Recognition of an ADF-H Domain Surface by a Helical Minibinder

The target is an ADF-H domain-containing protein from Chytridiomycetes; domains of this family are best known for binding actin. The surface considered here has a strand running from S25 through L26, T27, V28 and I29 to K30, flanked by L19. Beside it lie a helix presenting H95, L96 and K99, and the N-terminal residues I2 and Y3. It is a largely greasy surface with basic residues, K30 and K99, at its edges.

Target sequence: MIYMLKHSRKAKSNAALILKIDIQSLTVIKDQFFDDAALADIAEELPDSTPRFLVVSYEMKHRDGRISYPLVGIYYNPTGSSTNNRMLYASTSSHLFQKADITGKVFDVTDPEELTDEWMIQKLEASLTRP

The binder is a minibinder of 79 residues. Its second helix lay along the strand, with L34, K37, A38 and K41 near S25 and N45 hydrogen-bonded through its side chain to the backbone of K30. Its third helix placed F64 over L19, V28, I29 and K30, I67 against V28, H95 and L96, and L71 on L26. An acidic loop joined the two helices.

Starting design: SKEREKYKKELTKMYEKQLKELKDKGASEEALKLFKKAFNKILENVFGDDDDDYEEKFFIAKIFLQIAAFLIDLFMQNQ

Here is the predicted structure of the unmutated complex.
């Protein structure tokens, strides 16, 4: 996933890396990786009551026929999360995505059902048209 | 492999540098032990398999180490 920043991307499909905070060591660790997945499949793996960070390489088909693979950060913060978990993940989110060089395309999600192609395209289109 | 050990050595150097910075800021022994625990977790989580993409692994490990140092620093401020 993130290694696409170091090497040319050769696979042309959605890929996703899910990250979590390991409370015992107070550090971010890899939770799960998807090599070729629809957003709905990724959403099904999100826990009901614990936050996650996602890094998604999304296959975006533009109206002019061009295809691109923007790298998207997602802060998943379900309403069932404890206040302490939400605060811990919120504090970490900006630093994580900044260090991963994902600063223009970070979106919040509170419900896995929000994570759809329609939603993603709308968010990406809005971010690309900003001055 | 030789490539795996090369990148683990580089990460260890970064860890030692960051550990010194925490000590210079007055980090308690408890905070330093927590940071060492974070470093070991990162090594296990990122370098634990024998996958060949060690440049990617090193890039990820650097980010996680920097976040761990940030969180330890935040923990120290709140006592």
């Amino acid at each position: 996933m993130i290694y696409m920043l170091k090497h040319s991307r050769k696979a042309k499909s959605n890929a996703a890396l899910i990250l979590k905070i390991d409370i015992q060591s107070l550090t971010v660790i890899k939770d799960q990786f998807f090599d070729d997945a629809a957003l709905a499949d990724i959403a099904e793996e999100l826990p009901d009551s614990t936050p996650r960070f996602l890094v998604v390489s999304y296959e975006m088909k533009h109206r002019d026929g061009r295809i691109s693979y923007p790298l998207v950060g997602i802060y998943y913060n379900p309403t069932g999360s404890s206040t302490n978990n939400r605060m811990l993940y919120a504090s970490t989110s900006s630093h994580l995505f900044q260090k991963a060089d994902i600063t223009g395309k970070v979106f919040d999600v509170t419900d896995p059902e929000e994570l759809t192609d329609e939603w993603m395209i709308q968010k990406l289109e809005a971010s690309l048209t900003r001055p | 492999s030789k490539e795996r050990e090369k990148y683990k050595k580089e990460l260890t150097k970064m860890y030692e540098k960051q550990l010194k910075e925490l000590k210079d800021k007055g980090a308690s022994e408890e905070a330093l032990k927590l940071f060492k625990k974070a470093f070991n977790k990162i090594l296990e989580n990122v370098f634990g398999d024998d996958d060949d993409d060690y440049e990617e692994k090193f890039f990820i490990a650097k980010i996680f180490l920097q976040i761990a140092a940030f969180l330890i620093d935040l923990f120290m401020q709140n006592q």

Structures and changes in binding alike are a computational model's predictions; none was observed in an experiment.

Round 1. The mutations were A38V on helix 2 and E55R, I67V and A68S on helix 3. The variant bound the target far worse, probably, and the parent sequence stayed as it was. A38 had touched S25 and T27, and I67 had rested on V28, H95 and L96, while E55 had no steady partner and A68 made only slight contact. The model could not place the variant reliably. Valine at 67 is shorter than isoleucine and may have filled the greasy site less well, though the mutations were not separated.

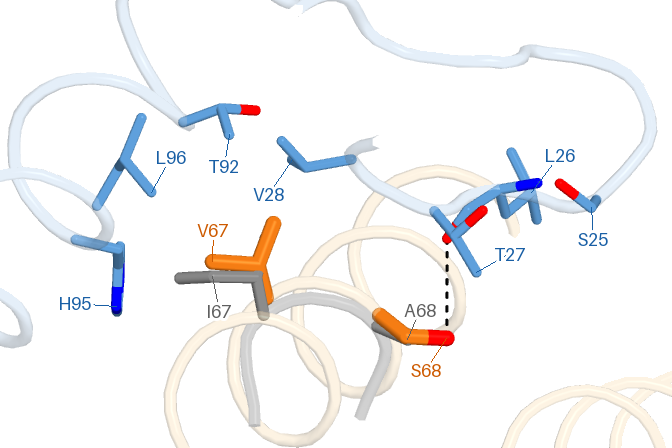
Close-up of I67V and A68S, with the old side chains gray, the new ones orange and the target's residues, including L26, V28, H95 and L96, blue. The close-ups each come from a single predicted structure, whose polar contacts are dashed; a bond that most other predictions lack is treated as absent in the text.

Round 2. A38V was combined with L71A, on helix 3. As for this variant, it was predicted to bind the target far worse, and neither mutation was kept. L71 had covered L26 of the target, and A38 had sat against S25 and T27; the variant gave no dependable placement. Alanine has too small a side chain to replace leucine's greasy contact, which may have contributed.

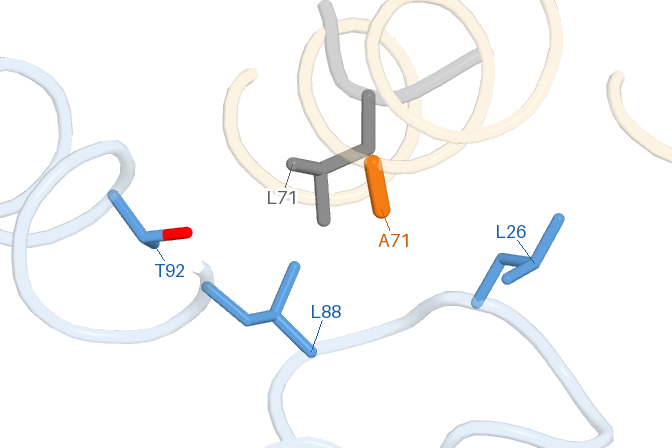
Close-up of L71A, with target residues L26, L88 and T92.

Round 3. The mutations were K37N on helix 2 and E56P, F59L and F70R on helix 3. In this variant, the interaction with the target was greatly weakened, according to the model, and the parent sequence was retained. Previously K37 had met S25, E56 had met Y3, F59 had met I2 and F70 had met H95. No trustworthy arrangement replaced these contacts. Proline fits poorly within a helix, so E56P may have disturbed the segment that carries much of the interface.

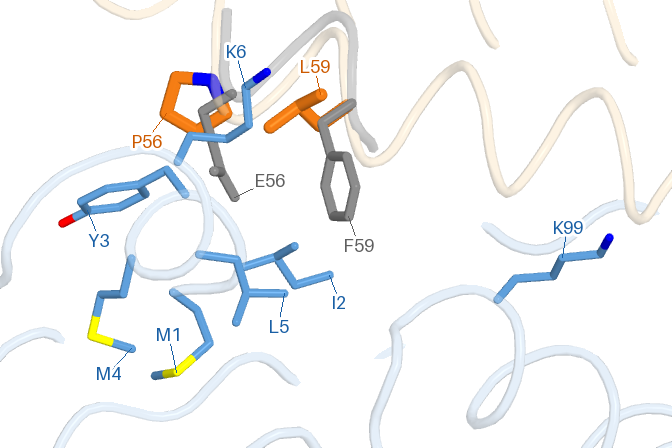
Close-up of E56P and F59L, the variant laid onto the earlier design's pose, with target residues M1, I2, Y3 and M4.

Round 4. F64L and F70P were both placed on helix 3. The variant bound the target worse, probably, and the parent sequence did not change. L64 kept V28 and I29 but lost L19 and K30, and P70 made only marginal contact with H95. I42 now reached T27, E55 reached M4 and F59 reached M1, but L34 and A38 left S25 and K41 left T27. Leucine offers less surface than phenylalanine, a plausible part of the loss.

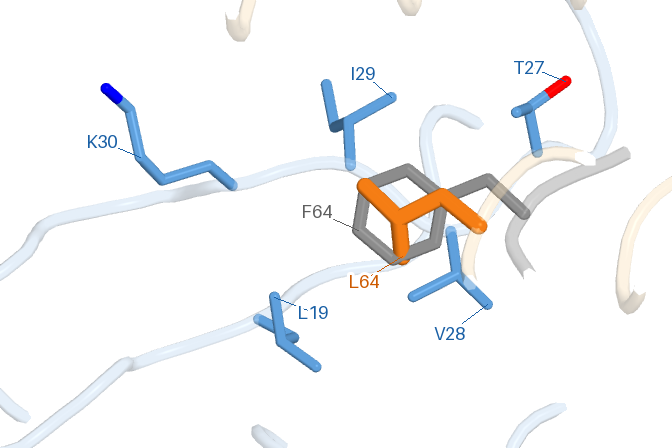
Close-up of F64L, with target residues L19, V28, I29 and K30.

Round 5. The mutations were I63E and I67Q, a turn apart on helix 3. As for this variant, it was expected to bind the target far worse, and it was set aside. I63 had lain against K99, and I67 against V28, H95 and L96; the variant had no reliable pose. Glutamine is polar, and probably suited the greasy neighbors of position 67 poorly. The pairing leaves the effect of I63E unresolved.

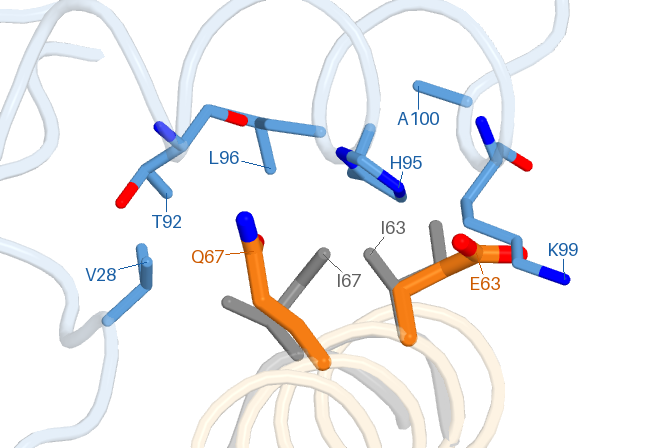
Close-up of I67Q and I63E, the variant laid onto the earlier design's pose, with target residues V28, H95, L96 and K99.

Round 6. K37F on helix 2 was paired with E56R on helix 3. In this variant, the interaction with the target was weakened, by the model's estimate, and the parent sequence stood. F37 kept S25 and added Q24, while R56 gave up Y3 for a faint contact with M1. Elsewhere F75 gained L26 and K41 lost T27. These mixed changes do not show which mutation was responsible.

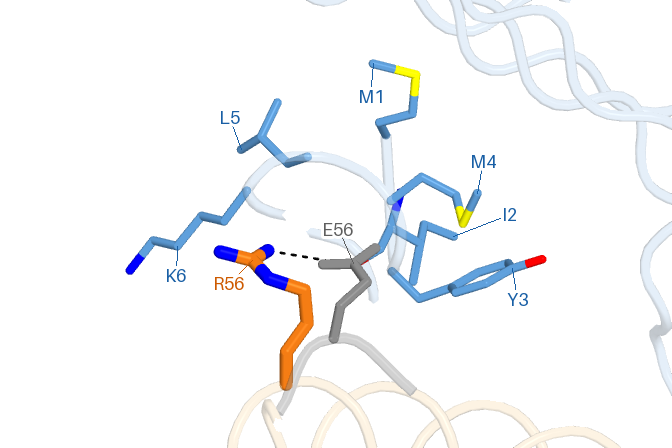
Close-up of E56R, with target residues M1, I2, Y3 and M4.

Round 7. The mutations were D53L in the loop and F59Y, F64Y and L71Q on helix 3. The variant bound the target far worse, probably, and none of the four was adopted. D53 had no steady partner, but F59 had touched I2, F64 had covered L19, V28, I29 and K30, and L71 had covered L26. The new interface could not be assigned with confidence. Tyrosine adds a polar hydroxyl to the ring at 64, perhaps unwelcome among mostly greasy residues.

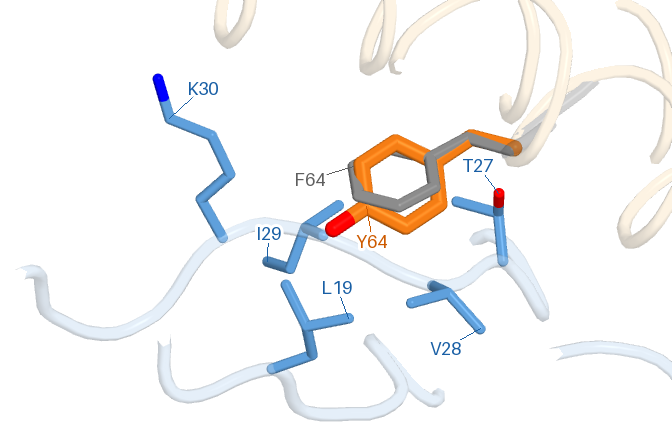
Close-up of F64Y, the variant laid onto the earlier design's pose, with target residues L19, V28, I29 and K30.

Round 8. L34N and N45L were both on helix 2. As for this variant, it was predicted to bind the target far worse, and the parent sequence was unchanged. L34 had rested on S25 and L26; N45 had touched I29 and K30 and hydrogen-bonded to the backbone of K30. No dependable pose emerged. Leucine's side chain cannot form a hydrogen bond, so losing that link at 45 may have mattered.

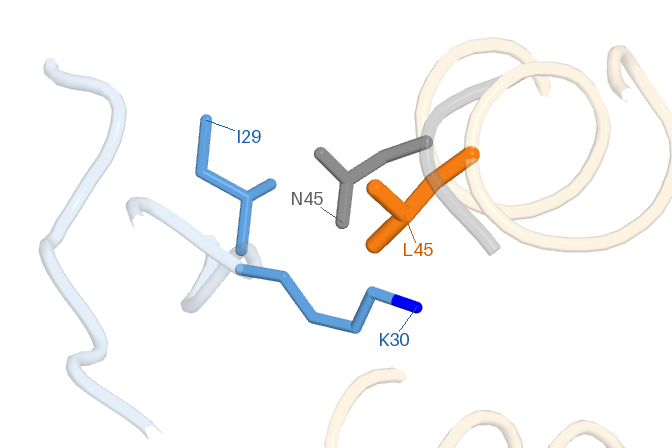
Close-up of N45L, the variant laid onto the earlier design's pose, with target residues I29 and K30.

Round 9. The mutations were L34F, K41N and N45H on helix 2, and I67K on helix 3. In this variant, the interaction with the target was greatly weakened, the model suggested, and nothing was carried forward. Before the change, K41 had met S25, T27 and I29, while L34, N45 and I67 had held their contacts along the strand and at H95 and L96. The model found no convincing placement. Lysine would bring a positive charge to the greasy site at 67, a likely handicap.

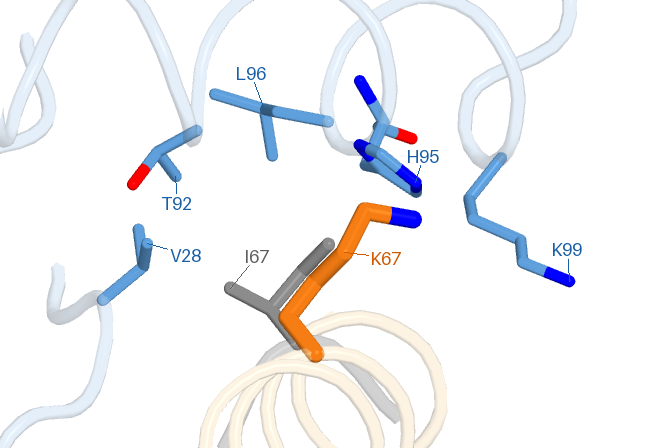
Close-up of I67K, the variant laid onto the earlier design's pose, with target residues V28, H95, L96 and K99.

Round 10. F59E and I63F were both on helix 3. The variant bound the target far worse, probably, and the parent sequence remained in place. F59 had touched I2 and I63 had touched K99, but the variant's own contacts could not be trusted. Phenylalanine is bulkier than isoleucine and may have been hard to fit at 63; the pair does not reveal what F59E did alone.

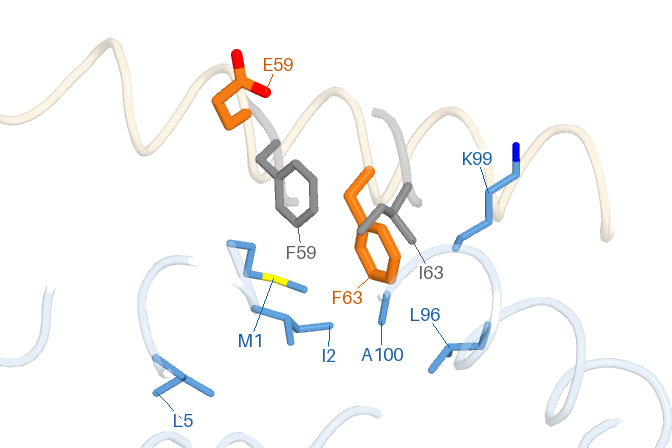
Close-up of I63F and F59E, with target residues M1, I2, L96 and K99.

Round 11. K37D on helix 2 was joined by F75W, near the end of helix 3. As for this variant, it was expected to bind the target far worse, and both mutations were dropped. K37 had lain against S25, and F75 had only brushed L26. With no reliable pose for the variant, these modest contacts do not explain so large a loss.

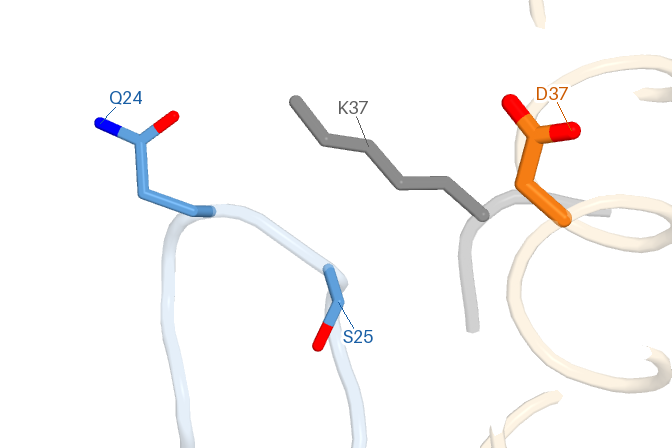
Close-up of K37D, with target residues Q24 and S25.

Round 12. E56N and F64H were both on helix 3. In this variant, the interaction with the target was greatly weakened, by prediction, and the parent sequence was kept. E56 had touched Y3, and F64 had spanned L19, V28, I29 and K30. The replacement interface was not resolved. Histidine is aromatic but more polar than phenylalanine, which may have suited this greasy patch badly.

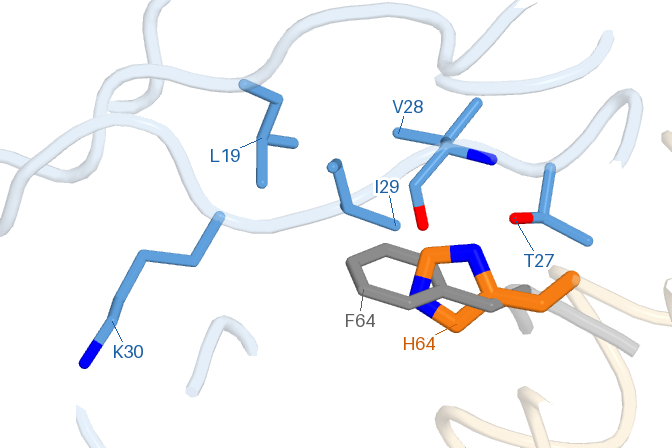
Close-up of F64H, with target residues L19, V28, I29 and K30.

Round 13. I63F was paired with L74S, also on helix 3. The variant bound the target far worse, probably, and the parent sequence again stayed the same. I63 had rested on K99, while L74 had made only slight contact with S91; the variant had no clear pose. The added bulk of phenylalanine at 63 is again a possible cause, but L74S cannot be excluded.

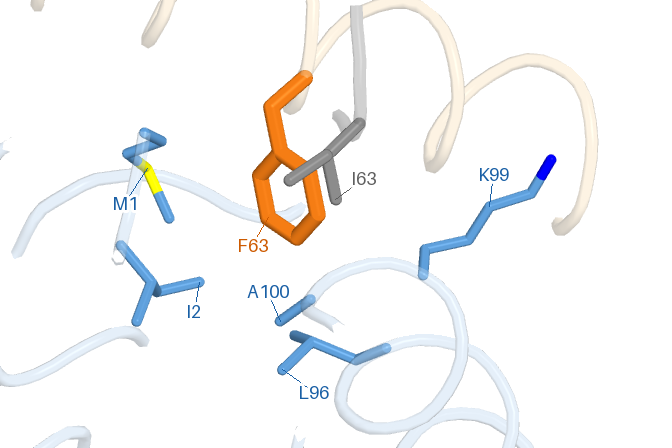
Close-up of I63F, with target residues M1, I2, L96 and K99.

Round 14. The mutations were L34Q on helix 2 and Q66E on helix 3. As for this variant, it was predicted to bind the target better, and with both mutations it became the new parent sequence. Q34 kept L26 and hydrogen-bonded through its side chain to the backbone of Q24 and S25. E66 stayed on K99 and formed a salt bridge with it. The unmutated D49 also paired with K30, while A38 lost S25. Opposite charges at 66 and K99 offer a reasonable explanation, though L34Q came with them.

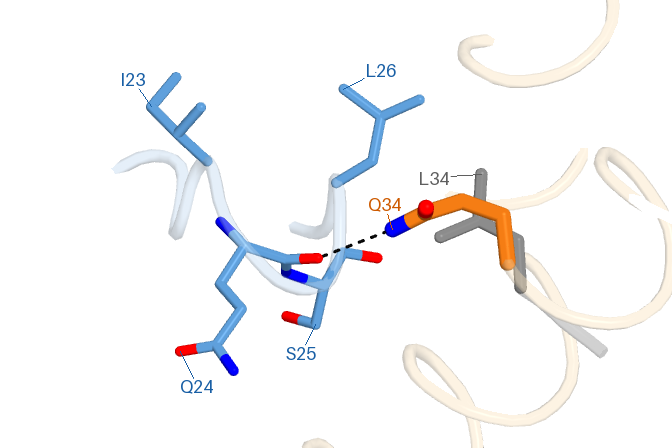
Close-up of L34Q, with target residues Q24, S25 and L26.

Round 15. The mutations were D52F in the loop and F59E on helix 3. In this variant, the interaction with the target was strengthened, according to the model, and both mutations entered the parent sequence. D52 had no steady partner, whereas F52 lay against L17, K30 and F33. F59 had made faint contact with I2 and K99; E59 met M1. D51 gained F33 and a salt bridge with K30, and the backbone of F64 hydrogen-bonded to T27, while K41 lost T27 and E56 lost Y3. The greasy ring at 52 probably helped, but F59E was not tested apart from it.

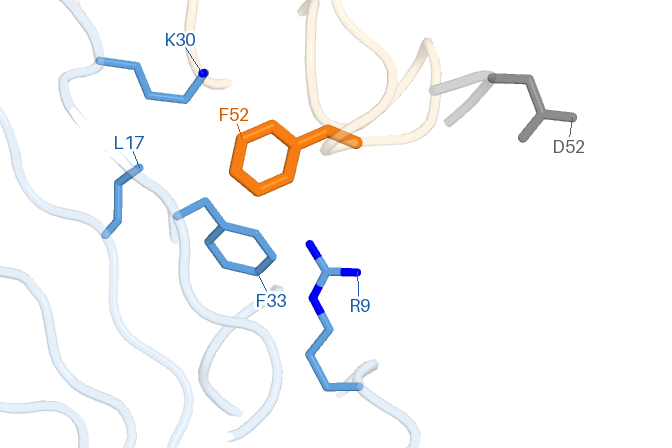
Close-up of D52F, the old binder laid onto the new pose, with target residues R9, L17, K30 and F33.

Round 16. The mutations were Q34L and A38S on helix 2, and I60L and I72Q on helix 3; Q34L restored the starting residue. The variant bound the target better, probably, and all four passed into the parent sequence. L34 packed against S25 and L26 in place of glutamine's hydrogen bonds. S38 kept T27 and used its side chain to hydrogen-bond to the backbone of S25. L60, where isoleucine had lacked a steady partner, reached M1, M4 and L17. Q72 still only grazed L26. K41 regained T27 and F75 gained L26, while the backbone bond from F64 to T27 disappeared. The new greasy contacts at 60 may have contributed, but the four effects remain unseparated.

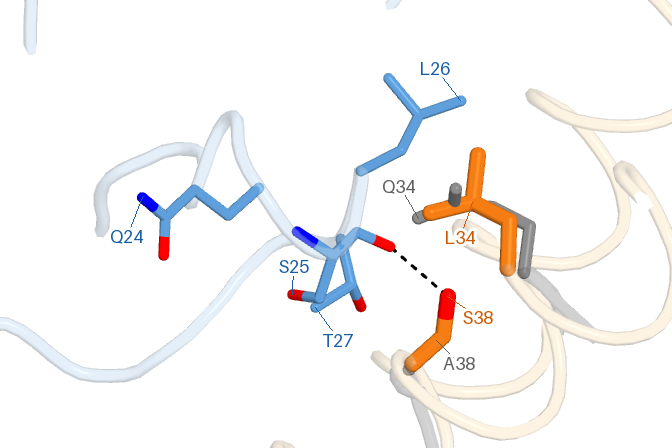
Close-up of Q34L and A38S, with target residues Q24, S25, L26 and T27.

Round 17. I67M and F70I were both on helix 3. As for this variant, it was predicted to bind the target about equally well, and the parent sequence was not replaced. M67 retained V28, H95 and L96, and I70 retained H95. S38 gained a hydrogen bond to T27 and I42 touched T27, while K41 lost S25 and T27. Both substitutions were greasy for greasy, which may be why the main contacts survived.

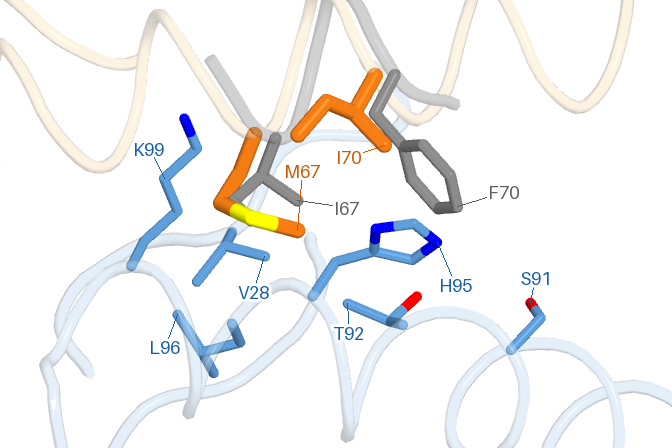
Close-up of I67M and F70I, with target residues V28, H95, L96 and K99.

Round 18. The mutations were S38R on helix 2 and F64L, F70I and D73E on helix 3. In this variant, the interaction with the target was greatly weakened, the model indicated, and the parent sequence was left intact. S38 had hydrogen-bonded to the backbone of S25 and touched T27; F64 had covered L19, V28 and I29; F70 had met H95; D73 had no steady partner. The variant had no dependable pose. Arginine is far larger than serine and may not have fitted beside the strand.

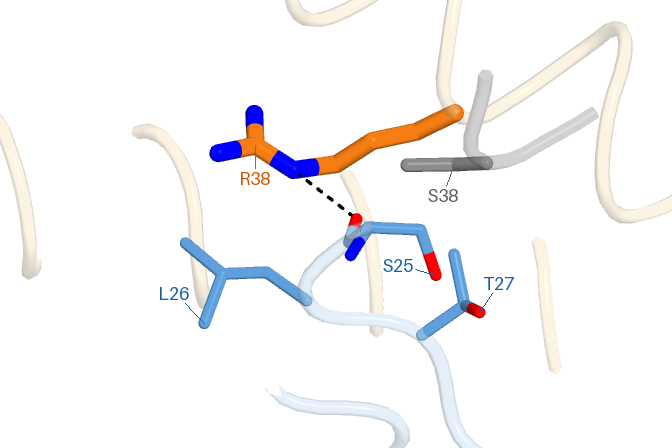
Close-up of S38R, with target residues S25, L26 and T27.

The best design was therefore the parent sequence established in round 16, predicted to bind far better than the starting design. It differs from the start by A38S, D52F, F59E, I60L, Q66E and I72Q.

Final design: SKEREKYKKELTKMYEKQLKELKDKGASEEALKLFKKSFNKILENVFGDDDFDYEEKFELAKIFLEIAAFLQDLFMQNQ

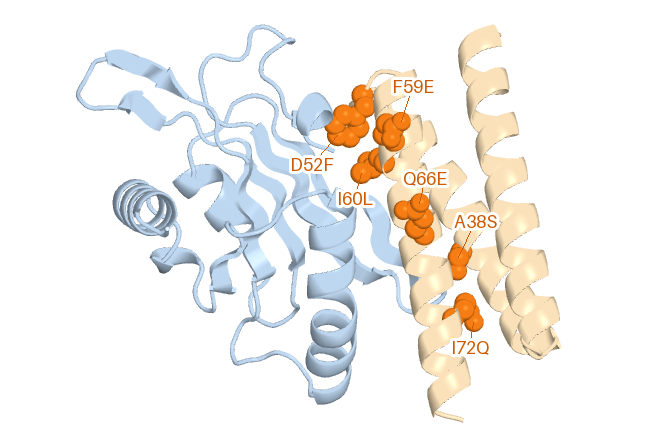
The whole final complex, with the target pale blue, the binder pale orange and the side chains that differ from the start shown as orange spheres.

What this target wants from a binder, so far as the predictions show, is a greasy core with well-placed polar and charged groups around it. They favor phenylalanine at 64, over L19, V28 and I29; leucine, tyrosine and histidine all appeared in weaker variants, though always with other mutations. Position 67 favors a full-sized greasy side chain against V28, H95 and L96: isoleucine and methionine were compatible with good binding, while valine, glutamine and lysine came with large losses. Leucine is favored at 71, over L26, and isoleucine at 63, beside M1 and K99.

Along the strand, position 38 favors a small residue, with serine able to bond to the backbone of S25, and asparagine at 45 keeps its bond to the backbone of K30. Position 34 tolerated both leucine and glutamine. At the edges, acidic residues at 49 and 51 suit K30, and glutamate at 66 suits K99. Phenylalanine at 52 and leucine at 60 add greasy contact with L17, joined by F33 and by M1 and M4 respectively.

The predictions advise against bulk at 38, polar or charged groups at 67, and proline within helix 3. Because every round combined mutations, these remain preferences to test one at a time, not settled rules.